The target was a bacterial SHSP domain-containing protein.

Target sequence: MIKFKSKKSIDDEIIRLLAGFSQMHLPALMDELNKWHPPVDVIEVEDKLIIIAEIAGMSIENIKITQNEDIITIQGTREETTGKTAPVFHHMEINYGPFERNIKIPTYFVDGKINAKYRNGFLQIEIERAEITIRKIEIE

Starting minibinder sequence: SSEEKARAAIELARQLIDAARRGAPSEEIDEMIRETVDEMVKLSEDDIFDVLMDALQQIQEAPEDEREKAMRVLRKLVRYLRKAL

Backbone model:
Amino acid sequence: MIKFKSKKSIDDEIIRLLAGFSQMHLPALMDELNKWHPPVDVIEVEDKLIIIAEIAGMSIENIKITQNEDIITIQGTREETTGKTAPVFHHMEINYGPFERNIKIPTYFVDGKINAKYRNGFLQIEIERAEITIRKIEIE
Amino acid sequence: SSEEKARAAIELARQLIDAARRGAPSEEIDEMIRETVDEMVKLSEDDIFDVLMDALQQIQEAPEDEREKAMRVLRKLVRYLRKAL
Repeated sequence: MIKFKSKKSIDDEIIRLLAGFSQMHLPALMDELNKWHPPVDVIEVEDKLIIIAEIAGMSIENIKITQNEDIITIQGTREETTGKTAPVFHHMEINYGPFERNIKIPTYFVDGKINAKYRNGFLQIEIERAEITIRKIEIE
Repeated sequence: SSEEKARAAIELARQLIDAARRGAPSEEIDEMIRETVDEMVKLSEDDIFDVLMDALQQIQEAPEDEREKAMRVLRKLVRYLRKAL
């Protein structure tokens, strides 16, 4: 089962940021601290893995999905619709700016066919189980 | 002086992180964030960097079960600060 955010995960994030101090300057630090993580469900049904990410307010072209071995990465930037005016904020919980999720998938889905669709603020990625090919070798 | 402003901003950020760890109401958190941002925008980039790194260190030193709440509030502070700069 793929493990997303746990209390060990948040500790690793803090340690990484502190360890990178000498290689960062303010804009880079603020970008890393502002990066948010969409909620994700990962479900295996029959021969399919279904990944559902809650990322409302996006255009499809602003969501990037990549795979490196058994890691699926969902990333992009969610822009605010408000200007640079400094309003009085009474409550502010919606995440904006760059986001990223790294999802480890079971190995037998790694070479599987991937399809993605985005509807009603949900990104759905379906991965089919990889098929095994058996090849007969002739001896001469 | 610039040193006094930086120390004041660090103290405000520390108080904010303490409130976040206690689970203070979001209205209190937002007000403290605004106060902290008001002081941080007066600082140099190097001093702003130091305030944020001090807050991260404070969170690392906090009990494990309080870190997620504190990090959430620190991200909120950065979001406010980014809009103010």

All structures and binding effects described here were computational predictions, not measurements.

## Design 1: positions 76 and 83

Substituting K to R at position 76 and K to H at position 83, both in the binder's fourth helix, gave a predicted gain in binding. R76 kept the hydrogen bond to the backbone of target M92 and added a salt bridge with target E93. H83 stayed against target F89 and exchanged a salt bridge with target E80 for a hydrogen bond. Nearby, binder R34 lost its hydrogen bond to the F89 backbone. Neither substitution could be credited separately, and both entered the parent sequence.

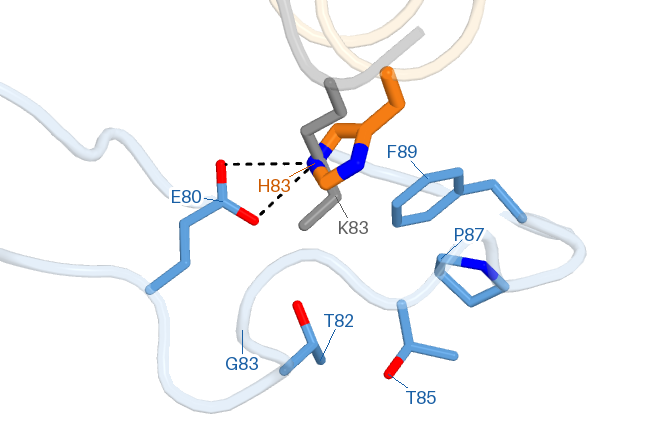
K to H at position 83 near target E80 and F89, with the old side chain gray, the new one orange and target residues blue. These views use one predicted model apiece and draw its polar contacts as dashes; the description keeps to bonds found in a majority of the models.

## Design 2: positions 26 and 76

With S to Y at position 26 and R to H at position 76, predicted binding was essentially unchanged. In helix 2, Y26 rested against target H91 where serine had made a hydrogen bond. H76 still touched target E93 but lost the salt bridge and the bond to the target M92 backbone. Those polar contacts may have been dispensable, or the tyrosine may have compensated. The parent sequence was kept.

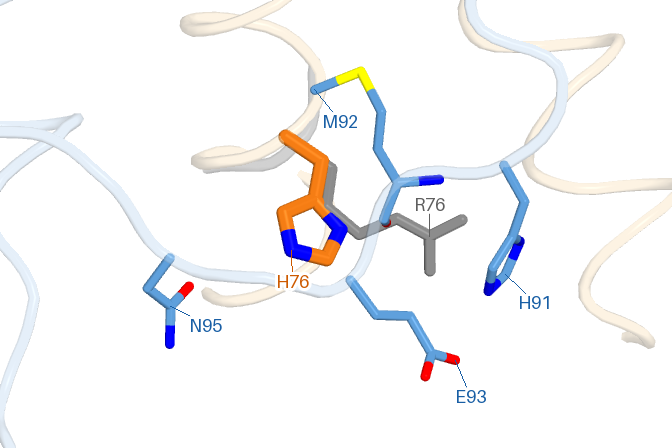
R to H at position 76, with target H91, M92 and E93.

## Design 3: positions 57 and 64

Changing Q to Y at position 57 and E to L at position 64 had no clear effect on predicted binding. Y57, in helix 3, made fuller contact with target L18 than glutamine had, while L64 only grazed target K7 and D11. Binder R76 lost its polar contacts, possibly offsetting any benefit. Neither substitution was adopted.

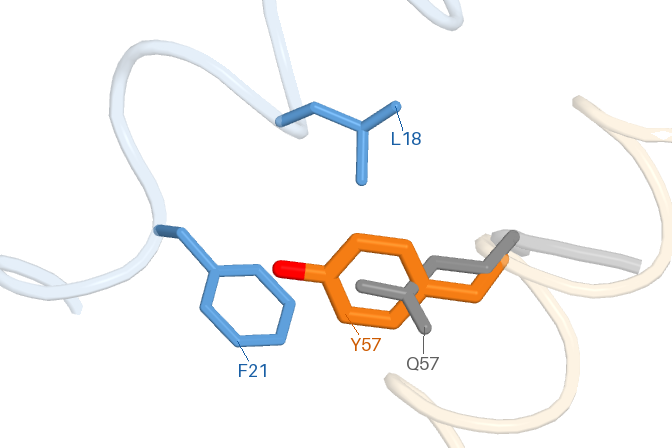
Q to Y at position 57, beside target L18 and F21.

## Design 4: position 53

A single substitution in helix 3, M to I at position 53, was expected to enhance affinity. Methionine had touched target L18, F21 and L29, whereas isoleucine reached only F21 and L29, so the contacts alone did not explain the gain. A less flexible hydrophobic side chain may have fitted this patch at a lower entropic cost. I53 joined the parent sequence.

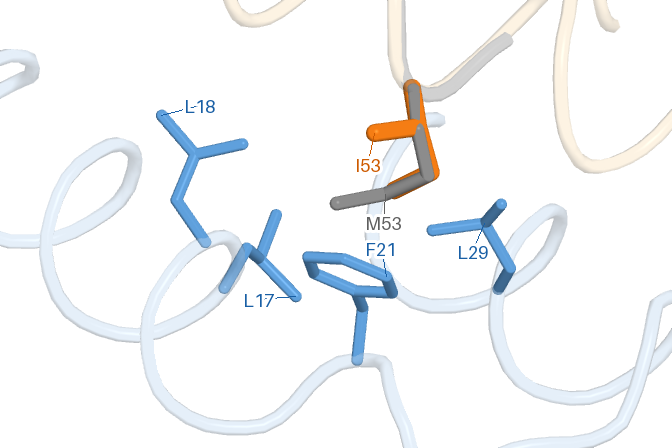
M to I at position 53, among target L17, L18, F21 and L29.

## Design 5: positions 26 and 52

The design with S to Q at position 26 and L to Y at position 52 was a poorer predicted binder. Q26 lay against target H91, which serine had only brushed. In helix 3, L52 had nestled against target L29 and L33; tyrosine kept L33 but traded L29 for target L26 and M30. Its larger ring and polar hydroxyl may have suited this greasy surface less well, although Q26 could also have contributed. Both were discarded.

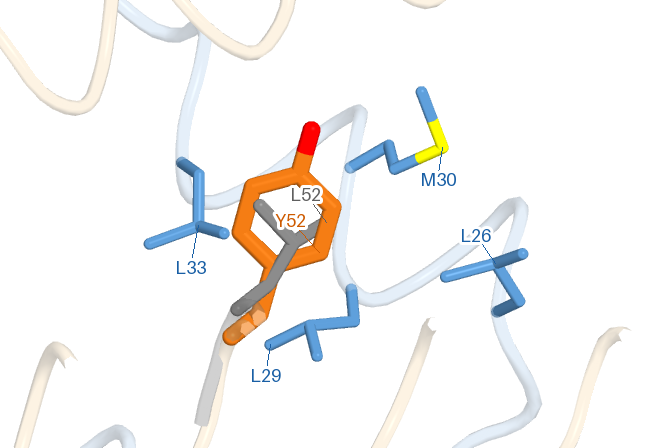
L to Y at position 52, with target L26, L29, M30 and L33.

## Design 6: positions 45 and 60

Predicted binding held steady after E to I at position 45 and Q to H at position 60, both in helix 3. Each new side chain met the same partners as the old: target L26 for I45, and target I14 and L18 for H60. Making position 45 hydrophobic brought no evident benefit in this pairing, and the parent sequence stood.

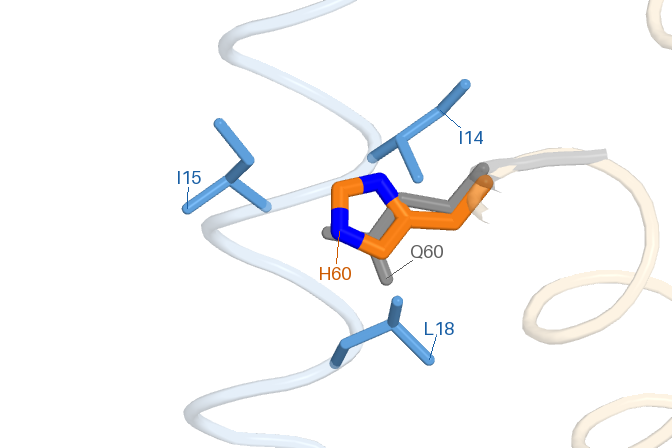
Q to H at position 60, facing target I14, I15 and L18.

## Design 7: positions 60 and 75

Combining Q to H at position 60 with R to S at position 75 was predicted to boost binding. H60 added target I15 to its contacts with I14 and L18. In helix 4, R75 had lain against target N34 and W36 and bonded to the K35 backbone. Serine instead hydrogen-bonded to the target L33 backbone and to N34, engaging the latter through its own backbone too.

Binder L74 also gained contact with target L33, and binder R82 bonded to the target M30 backbone, though binder R76 lost its salt bridge. The small serine plausibly let helix 4 settle closer, but it was never tested alone. Both substitutions passed into the parent sequence.

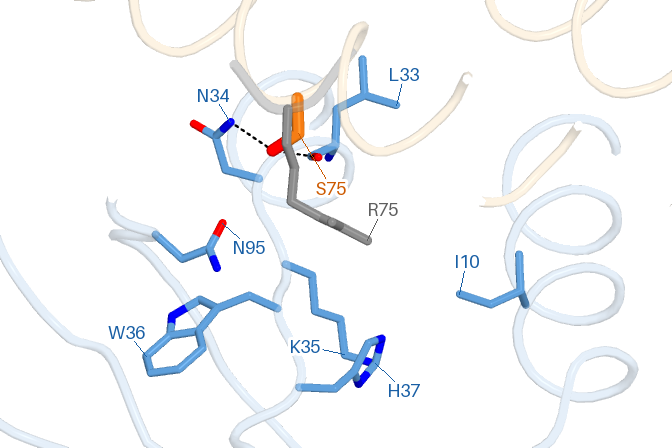
R to S at position 75, with target L33, N34, K35 and W36.

## Design 8: positions 52 and 57

Substituting L to E at position 52 and Q to L at position 57 caused a large predicted loss. The complex could not be modelled reliably, so the new contacts were unknown. L52 had sat against target L29 and L33, while Q57 had scarcely reached target L18. Placing a charge among leucines was a plausible, unconfirmed cause. The pair was rejected.

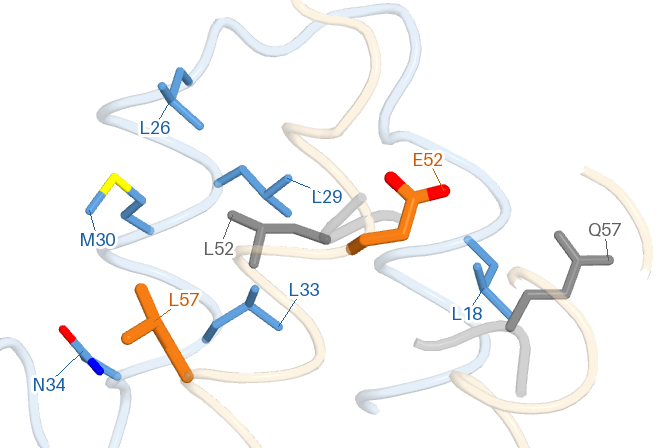
L to E at position 52 and Q to L at position 57, laid onto the parent's pose near target L18, L29 and L33.

## Design 9: position 60

Changing H to F at position 60 left predicted binding about the same. Phenylalanine covered target I14, I15 and L18 just as histidine had, suggesting that the ring's polarity mattered little here. The parent sequence retained H60.

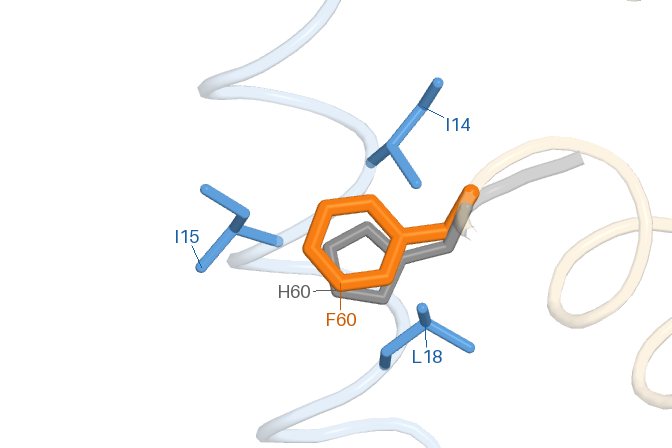
H to F at position 60, against target I14, I15 and L18.

## Design 10: positions 48 and 49

Together, I to W at position 48 and F to L at position 49 were expected to reduce affinity. These helix 3 neighbors both touched target L26. W48 extended to target M30, which binder L81 no longer reached. F49 had spanned target F21, M24, H25, L26 and L29, but leucine kept only L26 and L29. Lost aromatic coverage or crowding by tryptophan could each have been responsible. Neither was kept.

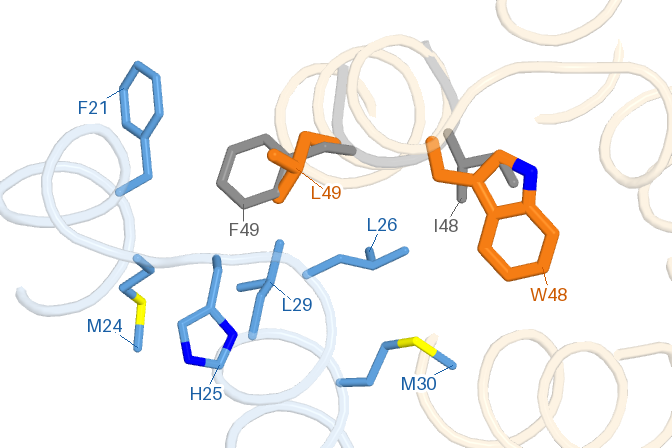
I to W at position 48 and F to L at position 49, with target F21, M24, H25, L26, L29 and M30.

## Design 11: position 30

Predicted binding was reduced by D to N at position 30, in helix 2. Aspartate had hydrogen-bonded to target H91, whereas asparagine only skimmed H90 and H91. Binder R76 also lost its bond to the target M92 backbone. Since the two side chains are similar in size, the carboxylate was probably the better partner for histidine. D30 stayed.

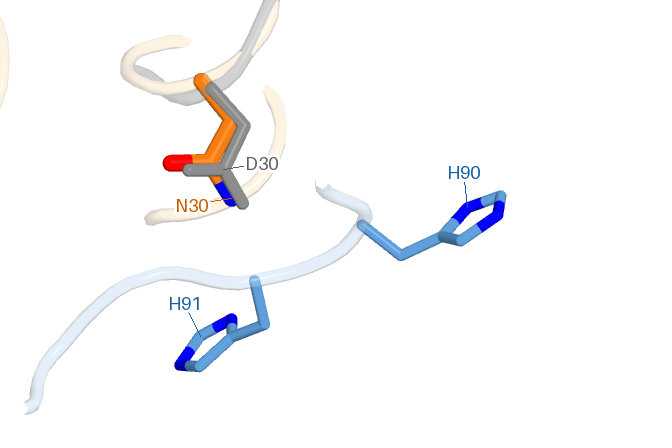
D to N at position 30, beside target H90 and H91.

## Design 12: positions 82 and 85

A predicted loss followed R to F at position 82 and L to I at position 85. Near the end of helix 4, R82 had formed a salt bridge with target D31 and hydrogen bonds to N34 and the M30 backbone. Phenylalanine touched M30 and N34 but could supply none of those bonds, and binder S75 lost its bonds to N34. I85, in the tail, preserved contact with target M30. The missing polar network offered a likely explanation, and the design was dropped.

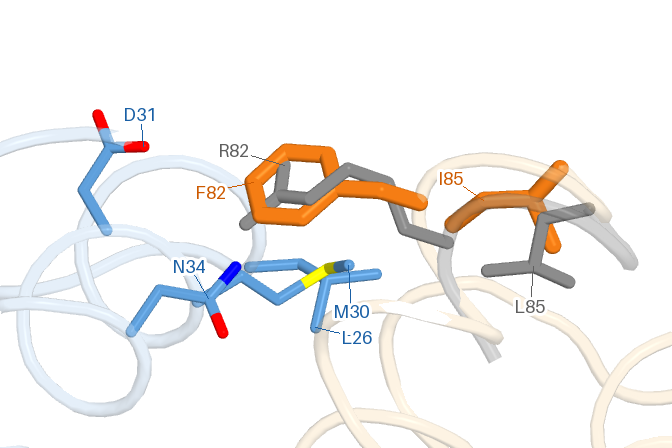
R to F at position 82 and L to I at position 85, around target M30, D31 and N34.

## Design 13: positions 67 and 79

Two helix 4 substitutions, R to K at position 67 and R to A at position 79, were predicted to diminish binding. K67 maintained the salt bridge with target D11. R79 had paired with target E80, lain along M92 and Y96, and bonded to the I94 backbone; alanine was too short to do more than brush target N34 and M92. That truncation may have driven the loss, though it was not isolated. Both arginines remained.

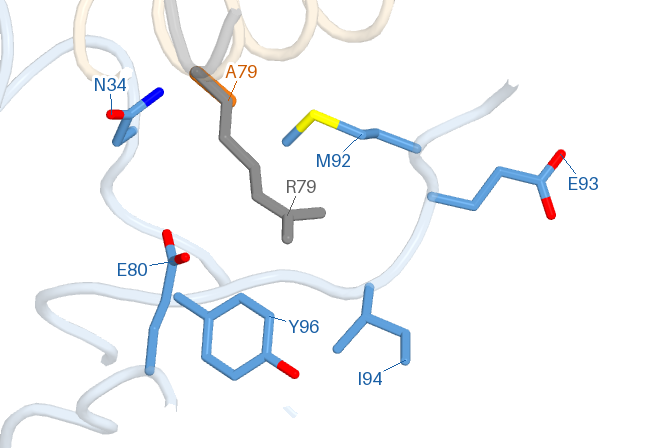
R to A at position 79, with target E80, M92, I94 and Y96.

## Design 14: positions 53 and 81

Introducing T in place of I at position 53, along with L to G at position 81, made a poorer predicted binder. The smaller, more polar T53 kept target F21 but lost L29. G81 gave up most of leucine's contact with target M30, and glycine may also have destabilized helix 4. Either substitution could have weakened the hydrophobic interface, and neither was carried forward.

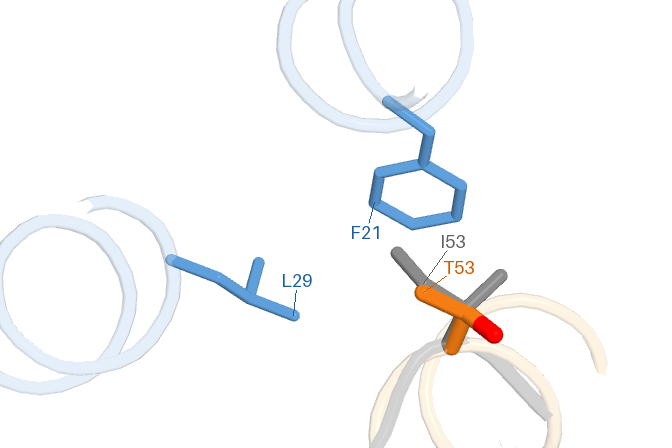
I to T at position 53, next to target F21 and L29.

## Design 15: positions 64 and 78

With E to N at position 64 and V to L at position 78, predicted binding was sharply reduced. N64 removed a negative charge near target D11, which would ordinarily be favorable. L78 touched target M30, L33 and N34, as valine had, but binder S75 and R82 lost hydrogen bonds to that same stretch. The longer leucine may have wedged the helices apart. The parent sequence was left as it was.

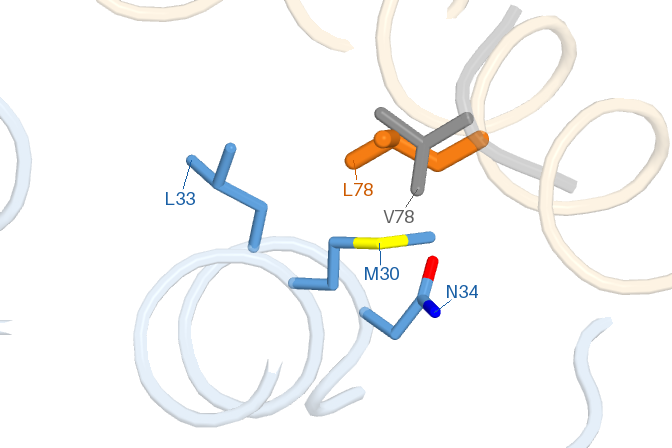
V to L at position 78, facing target M30, L33 and N34.

## Design 16: positions 26 and 82

Pairing S to K at position 26 with R to D at position 82 was expected to reduce affinity greatly. K26 gained a salt bridge with target E93. D82 still touched target M30 but lost arginine's polar bonds, and binder S75 lost its bonds to target N34. Aspartate may also have repelled target D31, its predecessor's salt-bridge partner. Both substitutions were set aside.

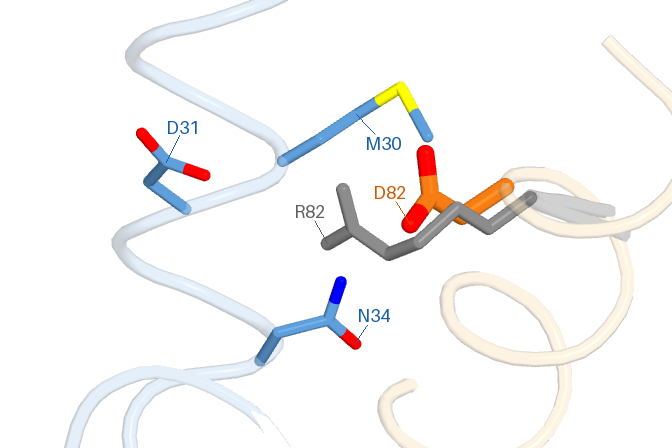
R to D at position 82, near target M30, D31 and N34.

## Design 17: positions 75 and 82

Substituting S to L at position 75 and R to V at position 82 produced a far poorer predicted binder. L75 leaned on target L33 without serine's hydrogen bonds, and V82 made only glancing contact with target M30. The pair removed the polar network around target N34, apparently with too little hydrophobic contact in return. Neither was adopted.

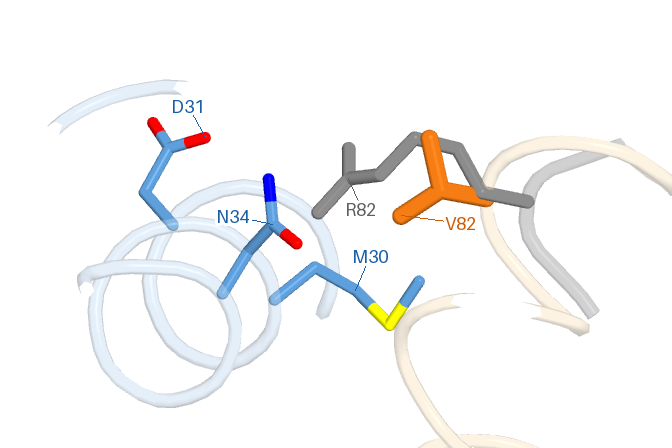
R to V at position 82, with target M30, D31 and N34.

## Design 18: position 60

After H to D at position 60, predicted binding was virtually unchanged. Aspartate lost target I15 but still touched I14 and L18. Tolerance of both a charge and an aromatic ring suggested a partly exposed position. The parent sequence kept histidine.

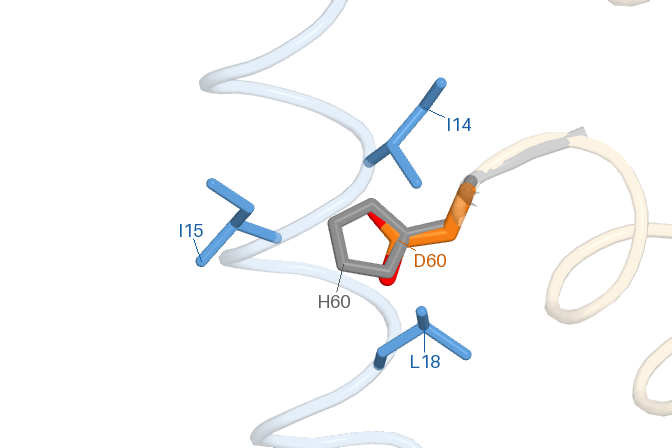
H to D at position 60, beside target I14, I15 and L18.

## Design 19: positions 45 and 74

Changing E to M at position 45 and L to F at position 74 led to a steep predicted loss. No trustworthy binding arrangement emerged. In the parent sequence, E45 had touched target L26 and L74 had touched target L33. Since position 45 had accepted isoleucine earlier, crowding by F74 was a possibility, but there were no new contacts to judge it by. The design was discarded.

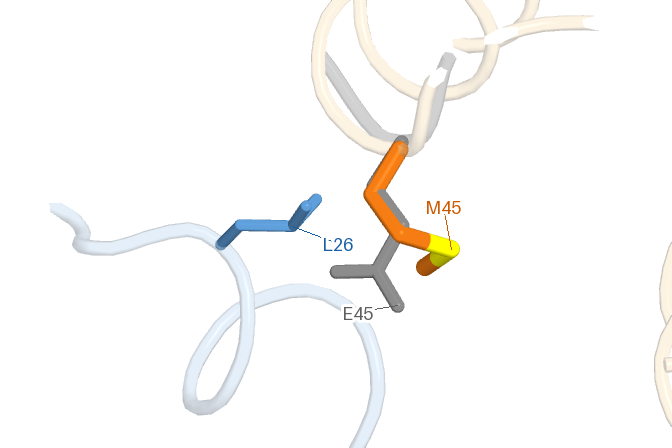
E to M at position 45, near target L26.

## The final design and the target's preferences

Design 7 was the best overall, a far better predicted binder than the starting sequence, with a confidently modelled interface. It carried M to I at position 53, Q to H at position 60, R to S at position 75, K to R at position 76 and K to H at position 83.

Final sequence: SSEEKARAAIELARQLIDAARRGAPSEEIDEMIRETVDEMVKLSEDDIFDVLIDALQQIHEAPEDEREKAMRVLSRLVRYLRHAL

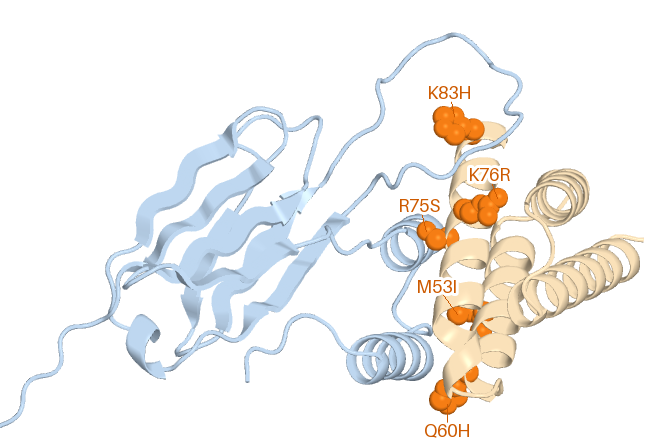
The final complex, with the target pale blue, the binder pale orange and side chains that differ from the start as orange spheres.

The predictions favored a well-fitted hydrophobic face on helix 3, with aromatic F49, aliphatic L52 and branched I53 covering the target surface from F21 to L33. On helix 4, they favored modest-sized L74 and V78 against target L33, with L81 against target M30.

Around this core, the favored designs had specific polar partners: a small S75 bonding to target L33 and N34, R82 reaching target D31 and N34, R79 reaching target E80, and an acidic D30 facing target H91. Position 60 accepted varied chemistry.

The predictions argued against charged or polar side chains in the core, extra bulk at positions 48, 52, 74 and 78, shrinking F49 or L81, and replacing D30, R79 or R82. Most of these lessons came from paired substitutions, so the clearest individual preferences were for isoleucine over methionine at binder position 53 and aspartate over asparagine at binder position 30.